Changing a nanobody against the primase subunit PriL

The target was the DNA primase large subunit PriL from Thermoplasma acidophilum.

Target sequence: MILPDRKQILDRELIRRIADTTISGSGHSDGLSEYASIRKAAFAFVESAVLGDQAYSPIENAELAFIVWILAALDENIITARTIIKARDTVEKQLRLVEHYEDLEEFGSRLGIEISVFGEQIGKDHLYRIGVADFATYASRVTGSKYRLSNQIVREGYVYVDEDVMAKVLREAFVSFMFDTLDQIRKEDAIETIKSVLDDLEKIRESYRKAHNVRMIAGKGDASMFPPCMKEIIKNLESGVNVSHMGRLALASFLHKAGYSEDEIVPYFRNAPDFDENITRYQIKHISGEISGTEYTPPKCETMRSNHLCYMDDDPLCHREWMKHPLTYYEVKRRNRKIR

Starting nanobody: QLQLQESGPGLVKPSETLSLTCTVSGGSISSGGYYWGWIRQPPGKGLEWIGHIYYSGRTYYNPSLENRVTISVDTSKNQFSLKLSSVTAADTAVYYCARETYLSGSFDYRGQGTLVTVSS

Co-folded model of the target and the binder:
């Protein structure tokens, strides 16, 4: 079971030893094979998260510690988010399987949450007690009416909950712990500390790109079918001409809805005078809403016109009375290509 | 539920510093896994991300603005703030503060916005 330990995670010398460990090619383990196993499991965990592998991956405190340093060195928002979500889901499964309440109480204590196992005096399934403030903080992150404070048994500043609510509250506290701990590691320090395994970091980035490239091939259309407004924005970006923030958002959201991956969208912005890959990827993640389930839709033609982004000129499809959205243009063009 | 409210002067003279404060209520700014950001929308234009701050004080800014932007946090007042120096008419916009979730690219709460006009 993972028992969070920030001091262990931030132990830079331990992390360096794990990173620098080698295994003899001619023999079995030499007493350092434990560190090599931890490193291998940590990289496998991050890669499985990036690929969307839902399989349960048991990890312990040492693997978690090395994972945090991998994430700090990569400094890739979506890799970080996917990995922390996989760790969150792993912790939730472990919390549902706890046999000894002392381990549960220790887990809560390490996250700064007082949780107690309370007997069956409050209904059959309400065995756990959480302070109202802690419940309010973390249950708000969980979707569903079951997790609202108004639907809980509340007594004298405590919320009495079942195993499901307990696990969901503690997993969200674990997410906070992961982000707080990651925030304390500077990218430069992480790169220096695990520099002996930077090739393995690049393998993680490649795995992510491959997964997106496969989806792109399966789902994307032909760029010649784009509306004139999007073609003009692309032309300006390729020429290094400054494009407004709305123009960039319009293009990024259009490409996302057209089935383009983050890795496919980013190259469209590389010639922009103020291009920053990390900011561009952050903005694409913002509009994609892919983790939250909420996606940003490109602006309607009316909004494109009011922002001086419409380049309809004499395009006959743009002049149709019913043509009100760049995505509609794209869909019509794609459908009509087969006819011609 | 969590609410964010922008406050500050609605009129700023060119070359001066635009200063806004976001007050967070119904929740704590000291919440791990969240970033606290500033976004603006010039009249008739799209949204522009200015930057964000973690409650520890670590910041990240839009590179196009980073020479003029300072975002700060005061956890004791449950507030974070924006300063944008050397403003011009191009900085006239509706300014929003927002909470960014760890679910990548999502703002789950945003203020109503405050118009700041830069006028000579």
């Amino acid at each position: 079971m993972i028992l969070p330990d920030r001091k262990q995670i931030l132990d830079r010398e331990l992390i360096r030893r794990i990173a620098d460990t080698t295994i003899s090619g001619s023999g079995h383990s030499d007493g350092l094979s434990e560190y090599a196993s931890i490193r291998k499991a940590a990289f496998a965990f991050v890669e499985s998260a990036v690929l969307g592998d839902q399989a349960y991956s048991p990890i312990e405190n040492a693997e978690l510690a090395f994972i945090v340093w991998i994430l700090a060195a990569l400094d890739e928002n979506i890799i970080t988010a996917r990995t922390i979500i996989k760790a969150r889901d792993t912790v939730e499964k472990q919390l549902r399987l706890v046999e000894h309440y002392e381990d549960l109480e220790e887990f809560g204590s390490r996250l700064g949450i007082e949780i107690s196992v309370f007997g069956e005096q409050i209904g059959k399934d309400h065995l756990y007690r959480i302070g109202v403030a802690d419940f309010a903080t973390y249950a708000s992150r969980v979707t569903g009416s079951k997790y609202r404070l108004s639907n809980q048994i509340v007594r004298e500043g405590y919320v009495y909950v079942d195993e499901d609510v307990m696990a969901k509250v503690l997993r969200e506290a674990f997410v906070s712990f992961m982000f707080d701990t990651l925030d304390q590691i500077r990218k430069e320090d992480a790169i220096e500390t695990i520099k002996s395994v930077l090739d393995d970091l690049e393998k993680i980035r490649e795995s992510y790109r491959k997964a997106h490239n496969v989806r792109m091939i399966a789902g994307k259309g032909d760029a010649s079918m784009f509306p004139p407004c999007m073609k003009e924005i692309i032309k300006n970006l390729e020429s290094g001409v400054n494009v407004s923030h709305m123009g960039r958002l319009a293009l990024a959201s259009f490409l996302h809805k057209a089935g383009y991956s983050e890795d496919e969208i980013v190259p469209y912005f590389r010639n922009a005078p103020d291009f920053d890959e990390n900011i561009t990827r952050y903005q694409i993640k913002h509009i994609s809403g892919e983790i939250s389930g909420t996606e940003y839709t490109p602006p309607k033609c009316e909004t494109m016109r009011s922002n001086h982004l419409c380049y309809m000129d004499d395009d006959p499809l743009c002049h149709r009375e019913w043509m009100k959205h760049p995505l509609t243009y794209y869909e019509v063009k794609r459908r009509n290509r087969k006819i011609r | 539920q969590l609410q964010l409210q922008e406050s500050g002067p609605g009129l700023v003279k060119p070359s001066e510093t635009l200063s806004l404060t976001c007050t967070v209520s119904g929740g704590s700014i000291s919440s791990g896994g969240y970033y606290w950001g500033w976004i603006r929308q010039p009249p008739g234009k799209g949204l522009e991300w200015i930057g964000h701050i973690y409650y520890s004080g670590r910041t990240y800014y839009n590179p196009s603005l980073e020479n003029r932007v300072t975002i700060s946090v005061d956890t004791s007042k449950n507030q974070f703030s924006l300063k944008l120096s050397s403003v011009t008419a191009a900085d006239t916009a509706v300014y929003y503060c927002a909470r960014e979730t760890y679910l990548s690219g999502s703002f789950d709460y945003r203020g109503q916005g405050t118009l700041v006009t830069v006028s000579s």

All structures and effects described here were computed, and none was measured in the lab.

1. Y60L changed a tyrosine in the nanobody's CDR2 that only grazed target N278. Predicted affinity fell, and the starting design remained the reference. The variant could not be placed reliably on the target, so no contacts explained the loss.

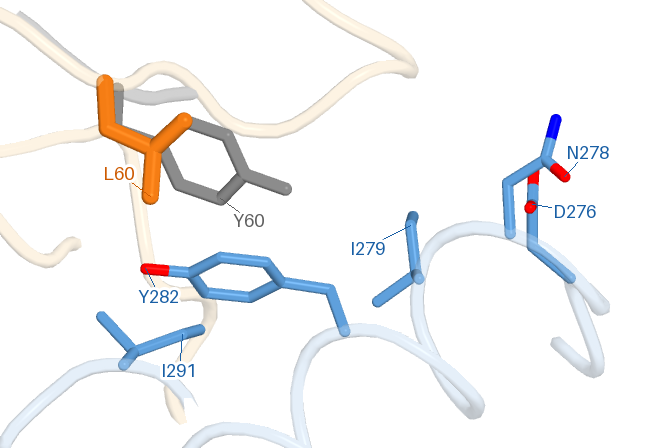
Y60L near target N278, I279 and Y282, with the old side chain in gray, the new one in orange and target residues in blue. Only one of the repeated predictions is pictured each time, with dashes for its possible hydrogen bonds; a bond that most other predictions lack is treated as absent in the text.

2. L103D/S104L changed CDR3, where L103 had rested against target I85 and S104 against target K285. The pair was predicted to strengthen binding and became the reference. The nanobody took a different pose, with D103 just brushing target I85 and L104 lying against target N77, I78 and A81. Leucine may have covered this partly nonpolar helical patch well, though neither change was tested alone.

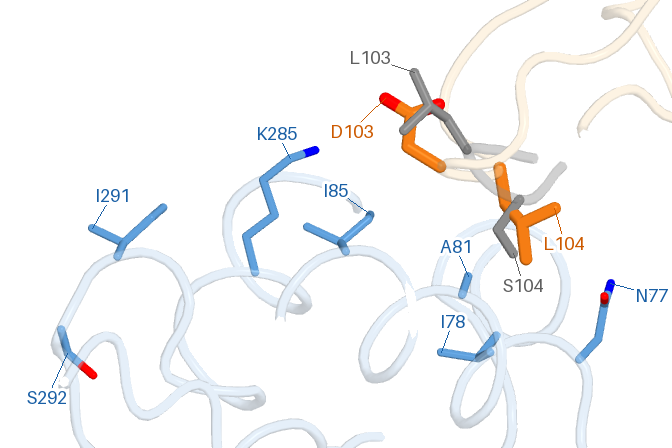
L103D/S104L with target N77, I78, A81, I85 and K285.

3. Y55H/Y60R/S106Y altered both loops. Y55 had packed against and hydrogen-bonded to target D180, Y60 had bonded to target D75 and touched N77, and S106 had no stable partner. Predicted affinity hardly moved, so the reference stayed. In a shifted pose, H55 kept its hydrogen bond, R60 reached the backbone of target S292, and Y106 met target M246, L249, P299 and T303. Losses elsewhere, including the bond from Y34 to target R141, may have offset these gains.

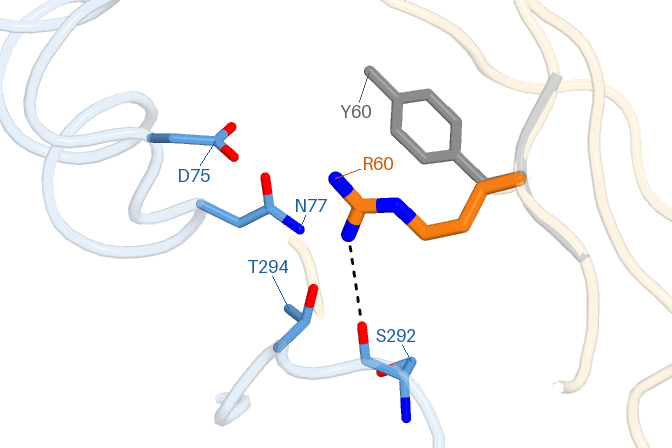
Y60R with target D75, N77 and S292, the old binder overlaid on the new pose.

4. Y60R/L104S/S106W replaced the tyrosine bonded to target D75, the leucine on target N77, I78 and A81, and the unengaged S106. Predicted binding was about the same, and the variant was set aside. The pose shifted: R60 formed a salt bridge with target D75, S104 touched target L249, and W106 lay against target Q283 and I287. Giving up the leucine's packing may have cancelled the benefit.

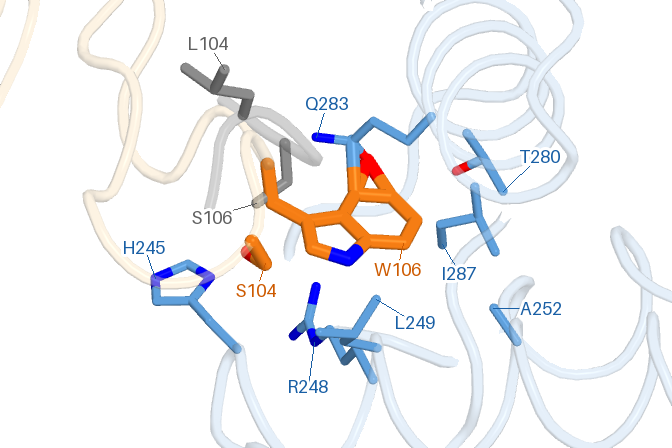
L104S/S106W with target L249, Q283 and I287, the old binder overlaid on the new pose.

5. D103M/S106W enlarged two residues with little contact, as D103 only skimmed target I85 and S106 held nothing steadily. Predicted affinity stayed level, leaving the reference in place. M103 packed against target I85, M246 and L249, and W106 against target R248, L249, A252, Q283 and I287. However, the pose moved, and R58 and Y60 of CDR2 lost hydrogen bonds, which suggests that one loop gained at the other's expense.

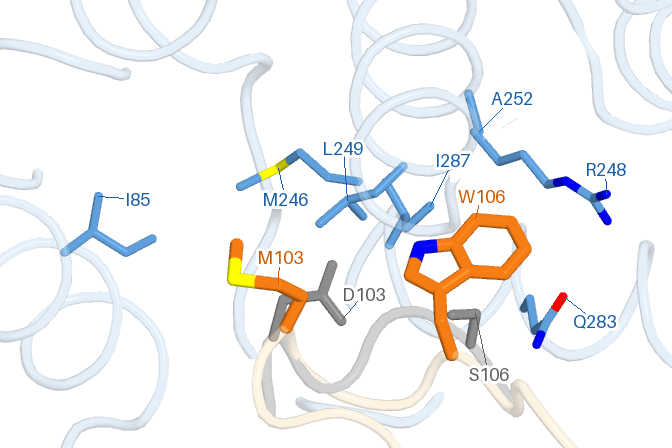
D103M/S106W with target I85, M246, L249 and Q283, the old binder overlaid on the new pose.

6. D103M alone replaced the aspartate at the edge of target I85. It was predicted to weaken binding slightly and was dropped. The pose shifted, and methionine made only glancing contact with target I85 and R88, probably burying too little of its nonpolar surface to help.

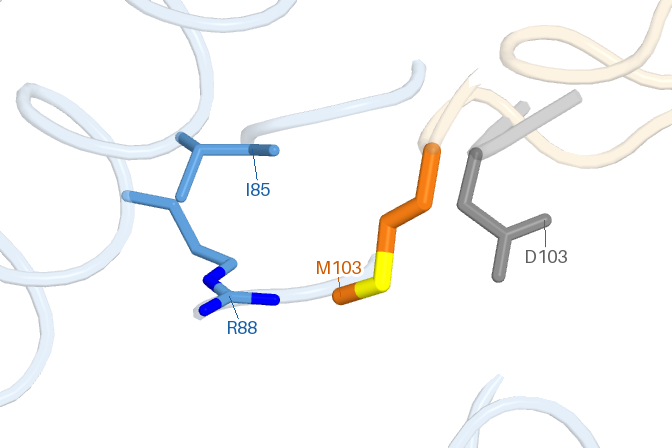
D103M beside target I85 and R88.

7. Y102I replaced a CDR3 tyrosine that packed against target I85, E172, V175 and F179 and hydrogen-bonded to target R88 and E172. Predicted affinity fell sharply, so Y102 was kept. No dependable pose emerged. Isoleucine is shorter and lacks both the ring and the hydroxyl, so it probably could not serve this mix of nonpolar and charged partners.

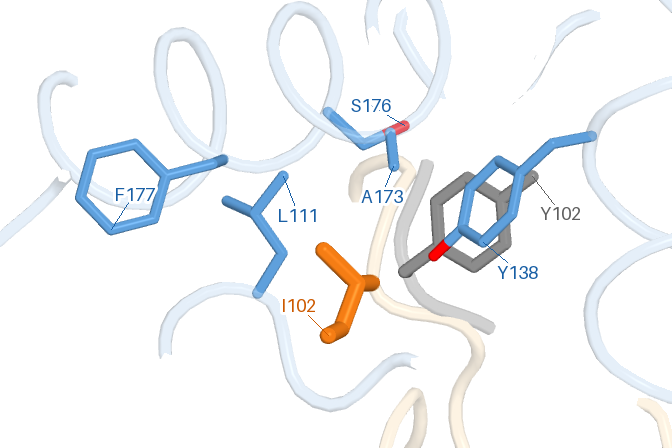
Y102I with target Y138, A173, S176 and F177, the old binder overlaid on the new pose.

8. Y60R/S106W changed the tyrosine on target D75 and N77, along with the serine that lacked a partner. Predicted affinity rose, making this the new reference. With a shift in pose, R60 paired its positive charge with target D75, and W106 leaned on target Q283. Either could have supplied the gain. This variant differed from variant 4 only in retaining L104, so the leucine appeared useful in this setting.

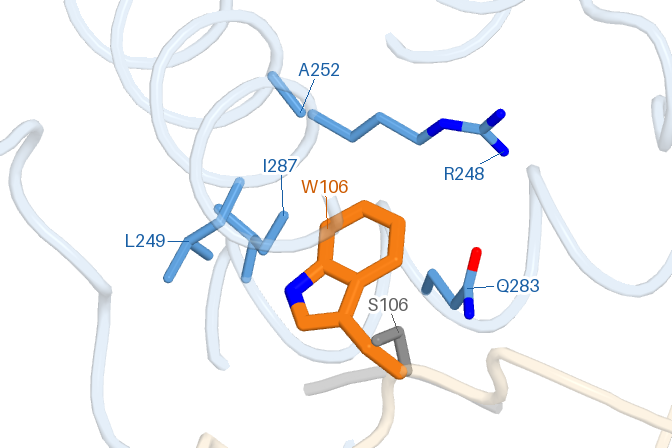
S106W with target L249, Q283 and I287, the old binder overlaid on the new pose.

9. Y55H/L104S replaced the tyrosine bonded to target D180 and the leucine now touching target I78. There was little change in predicted binding, and the reference stood. H55 preserved the hydrogen bond, while S104 met target L249 in an adjusted pose. A new bond from W106 to target Q283 may have helped make up for the leucine.

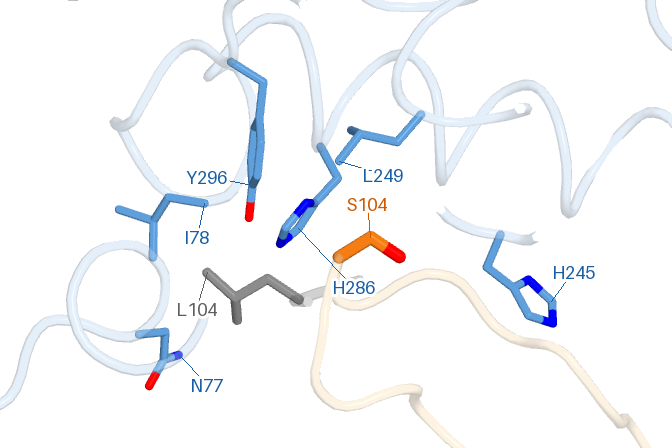
L104S with target N77, I78 and L249.

10. D103M/L104S changed an aspartate with no lasting contact and the leucine on target I78. Predicted affinity was essentially unchanged, and neither change was kept. The nanobody shifted, bringing M103 against target A81 and leaving S104 just within reach of target H286 and Y296. The methionine's packing may have been balanced by the lost leucine contact and the lost bond from Y102 to target R88.

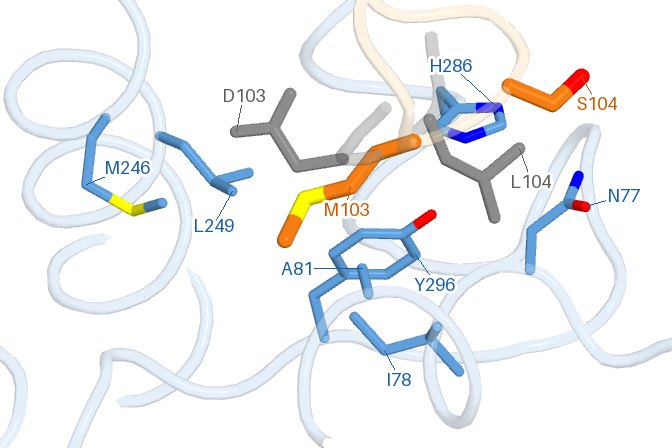
D103M/L104S with target I78, A81, H286 and Y296.

11. Y55H alone swapped the ring that packed against and bonded to target D180. Binding was predicted to stay much the same, so the reference held. Histidine kept the hydrogen bond without the packing, suggesting that either polar ring could serve here. The pose also moved, costing R60 its salt bridge while the backbone of D103 gained a bond to target Y296.

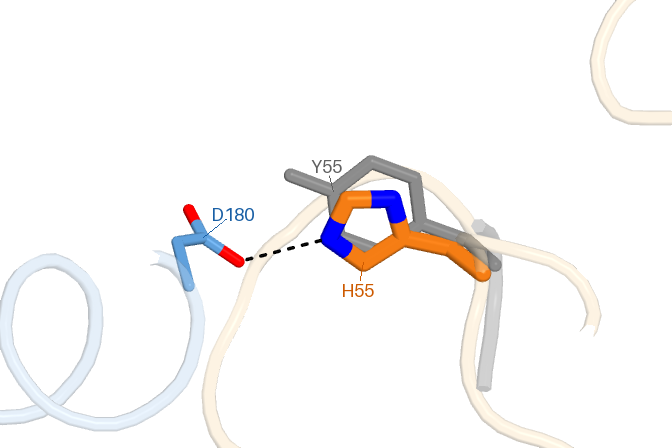
Y55H beside target D180.

12. Y55H/D103M/Y109H changed the tyrosine on target D180 and two CDR3 residues without steady contacts. The combination was predicted to strengthen binding and took over as the reference. H55 still bonded to target D180, and H109 found no stable partner. M103 packed against target A81 and L249, with its backbone bonded to target Y296, while W106 gained packing and a hydrogen bond with target H245. A better-seated CDR3 was a plausible cause, but this variant alone could not divide the credit.

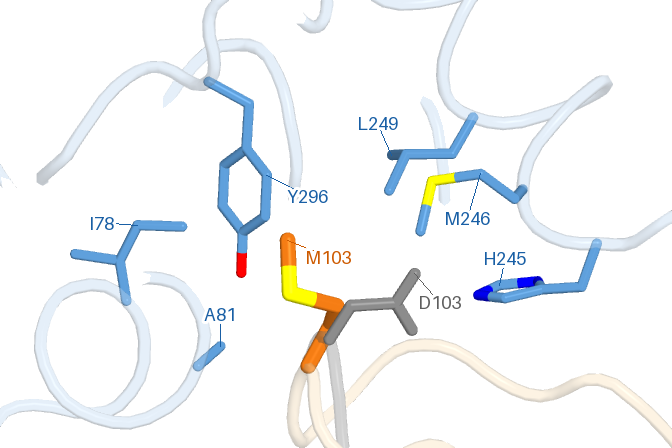
D103M with target A81, H245, L249 and Y296.

13. M103D reverted the methionine that contacted target A81, L249 and Y296. Predicted affinity fell, and M103 stayed. Aspartate hydrogen-bonded to target H245, while W106 lost its hold on that residue. Methionine therefore mattered in this reference, probably because it reached nonpolar surface and left target H245 to the tryptophan. Variants 5, 6 and 10 suggested that this advantage depended on the surrounding residues and pose.

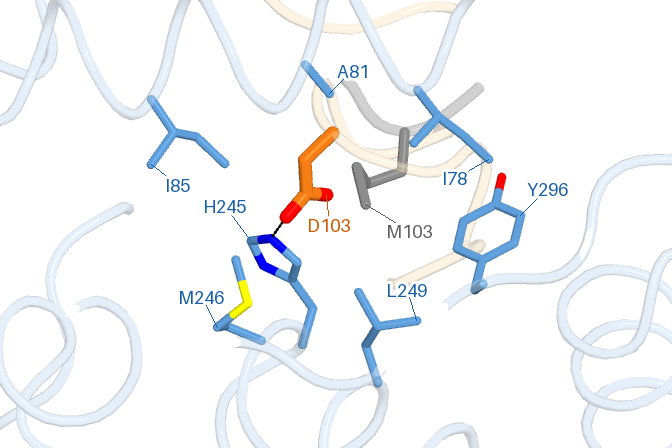
M103D with target A81, H245, L249 and Y296.

14. L104Q/D108L replaced the leucine resting on target N77 and the aspartate against target H245. The pair was predicted to weaken binding and was not adopted. Q104 hydrogen-bonded to target T143 and L108 touched target H286, but the nanobody's L47, T101 and F107 lost their packing on target I279, H245 and Y282, respectively. Those losses may have outweighed the new contacts, although neither change could be blamed individually.

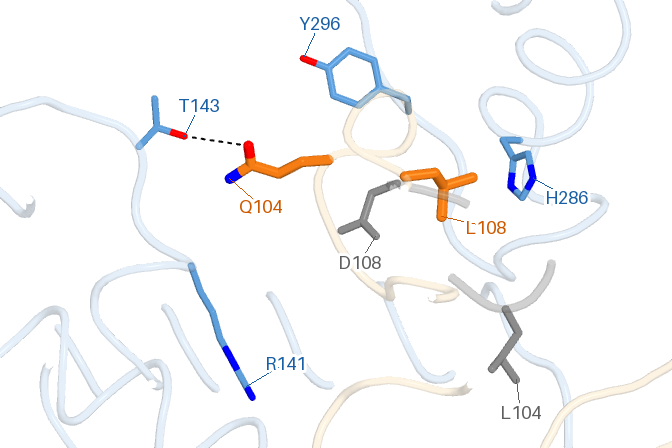
L104Q/D108L with target T143 and H286, the old binder overlaid on the new pose.

The best design was variant 12, which differed from the start by Y55H/Y60R/L103M/S104L/S106W/Y109H. Its predicted affinity was far higher than the starting nanobody's, and its interface was modelled with moderate confidence.

Final sequence: QLQLQESGPGLVKPSETLSLTCTVSGGSISSGGYYWGWIRQPPGKGLEWIGHIYHSGRTRYNPSLENRVTISVDTSKNQFSLKLSSVTAADTAVYYCARETYMLGWFDHRGQGTLVTVSS

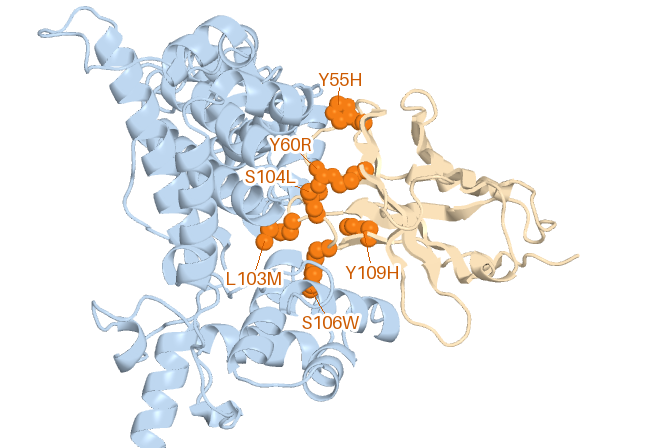
The final complex, with the target in pale blue, the nanobody in pale orange and side chains that differ from the start as orange spheres.

For this target, the predictions favored a CDR2 that offered hydrogen-bond donors and positive charge to acidic residues. Y54, S56, R58 and either histidine or tyrosine at 55 engaged target D180 and D183, while R60 paired with target D75. The backbone of G32 in CDR1 bonded to target R141 and S176, and framework residues Q41, L47 and R110 covered the target's D276 to Y282 stretch.

In CDR3, they favored large aromatic and nonpolar side chains in combination: Y102 on target F179, M103 on target A81 and L249, and W106 among target H245, L249, Q283 and I287. Leucine suited position 104, though serine was sometimes tolerated. The predictions argued most strongly against isoleucine at 102, and also against leucine at 60, the L104Q/D108L pair, and aspartate at 103 in the final loop. Added bulk brought no predicted gain in several variants that also gave up existing hydrogen bonds.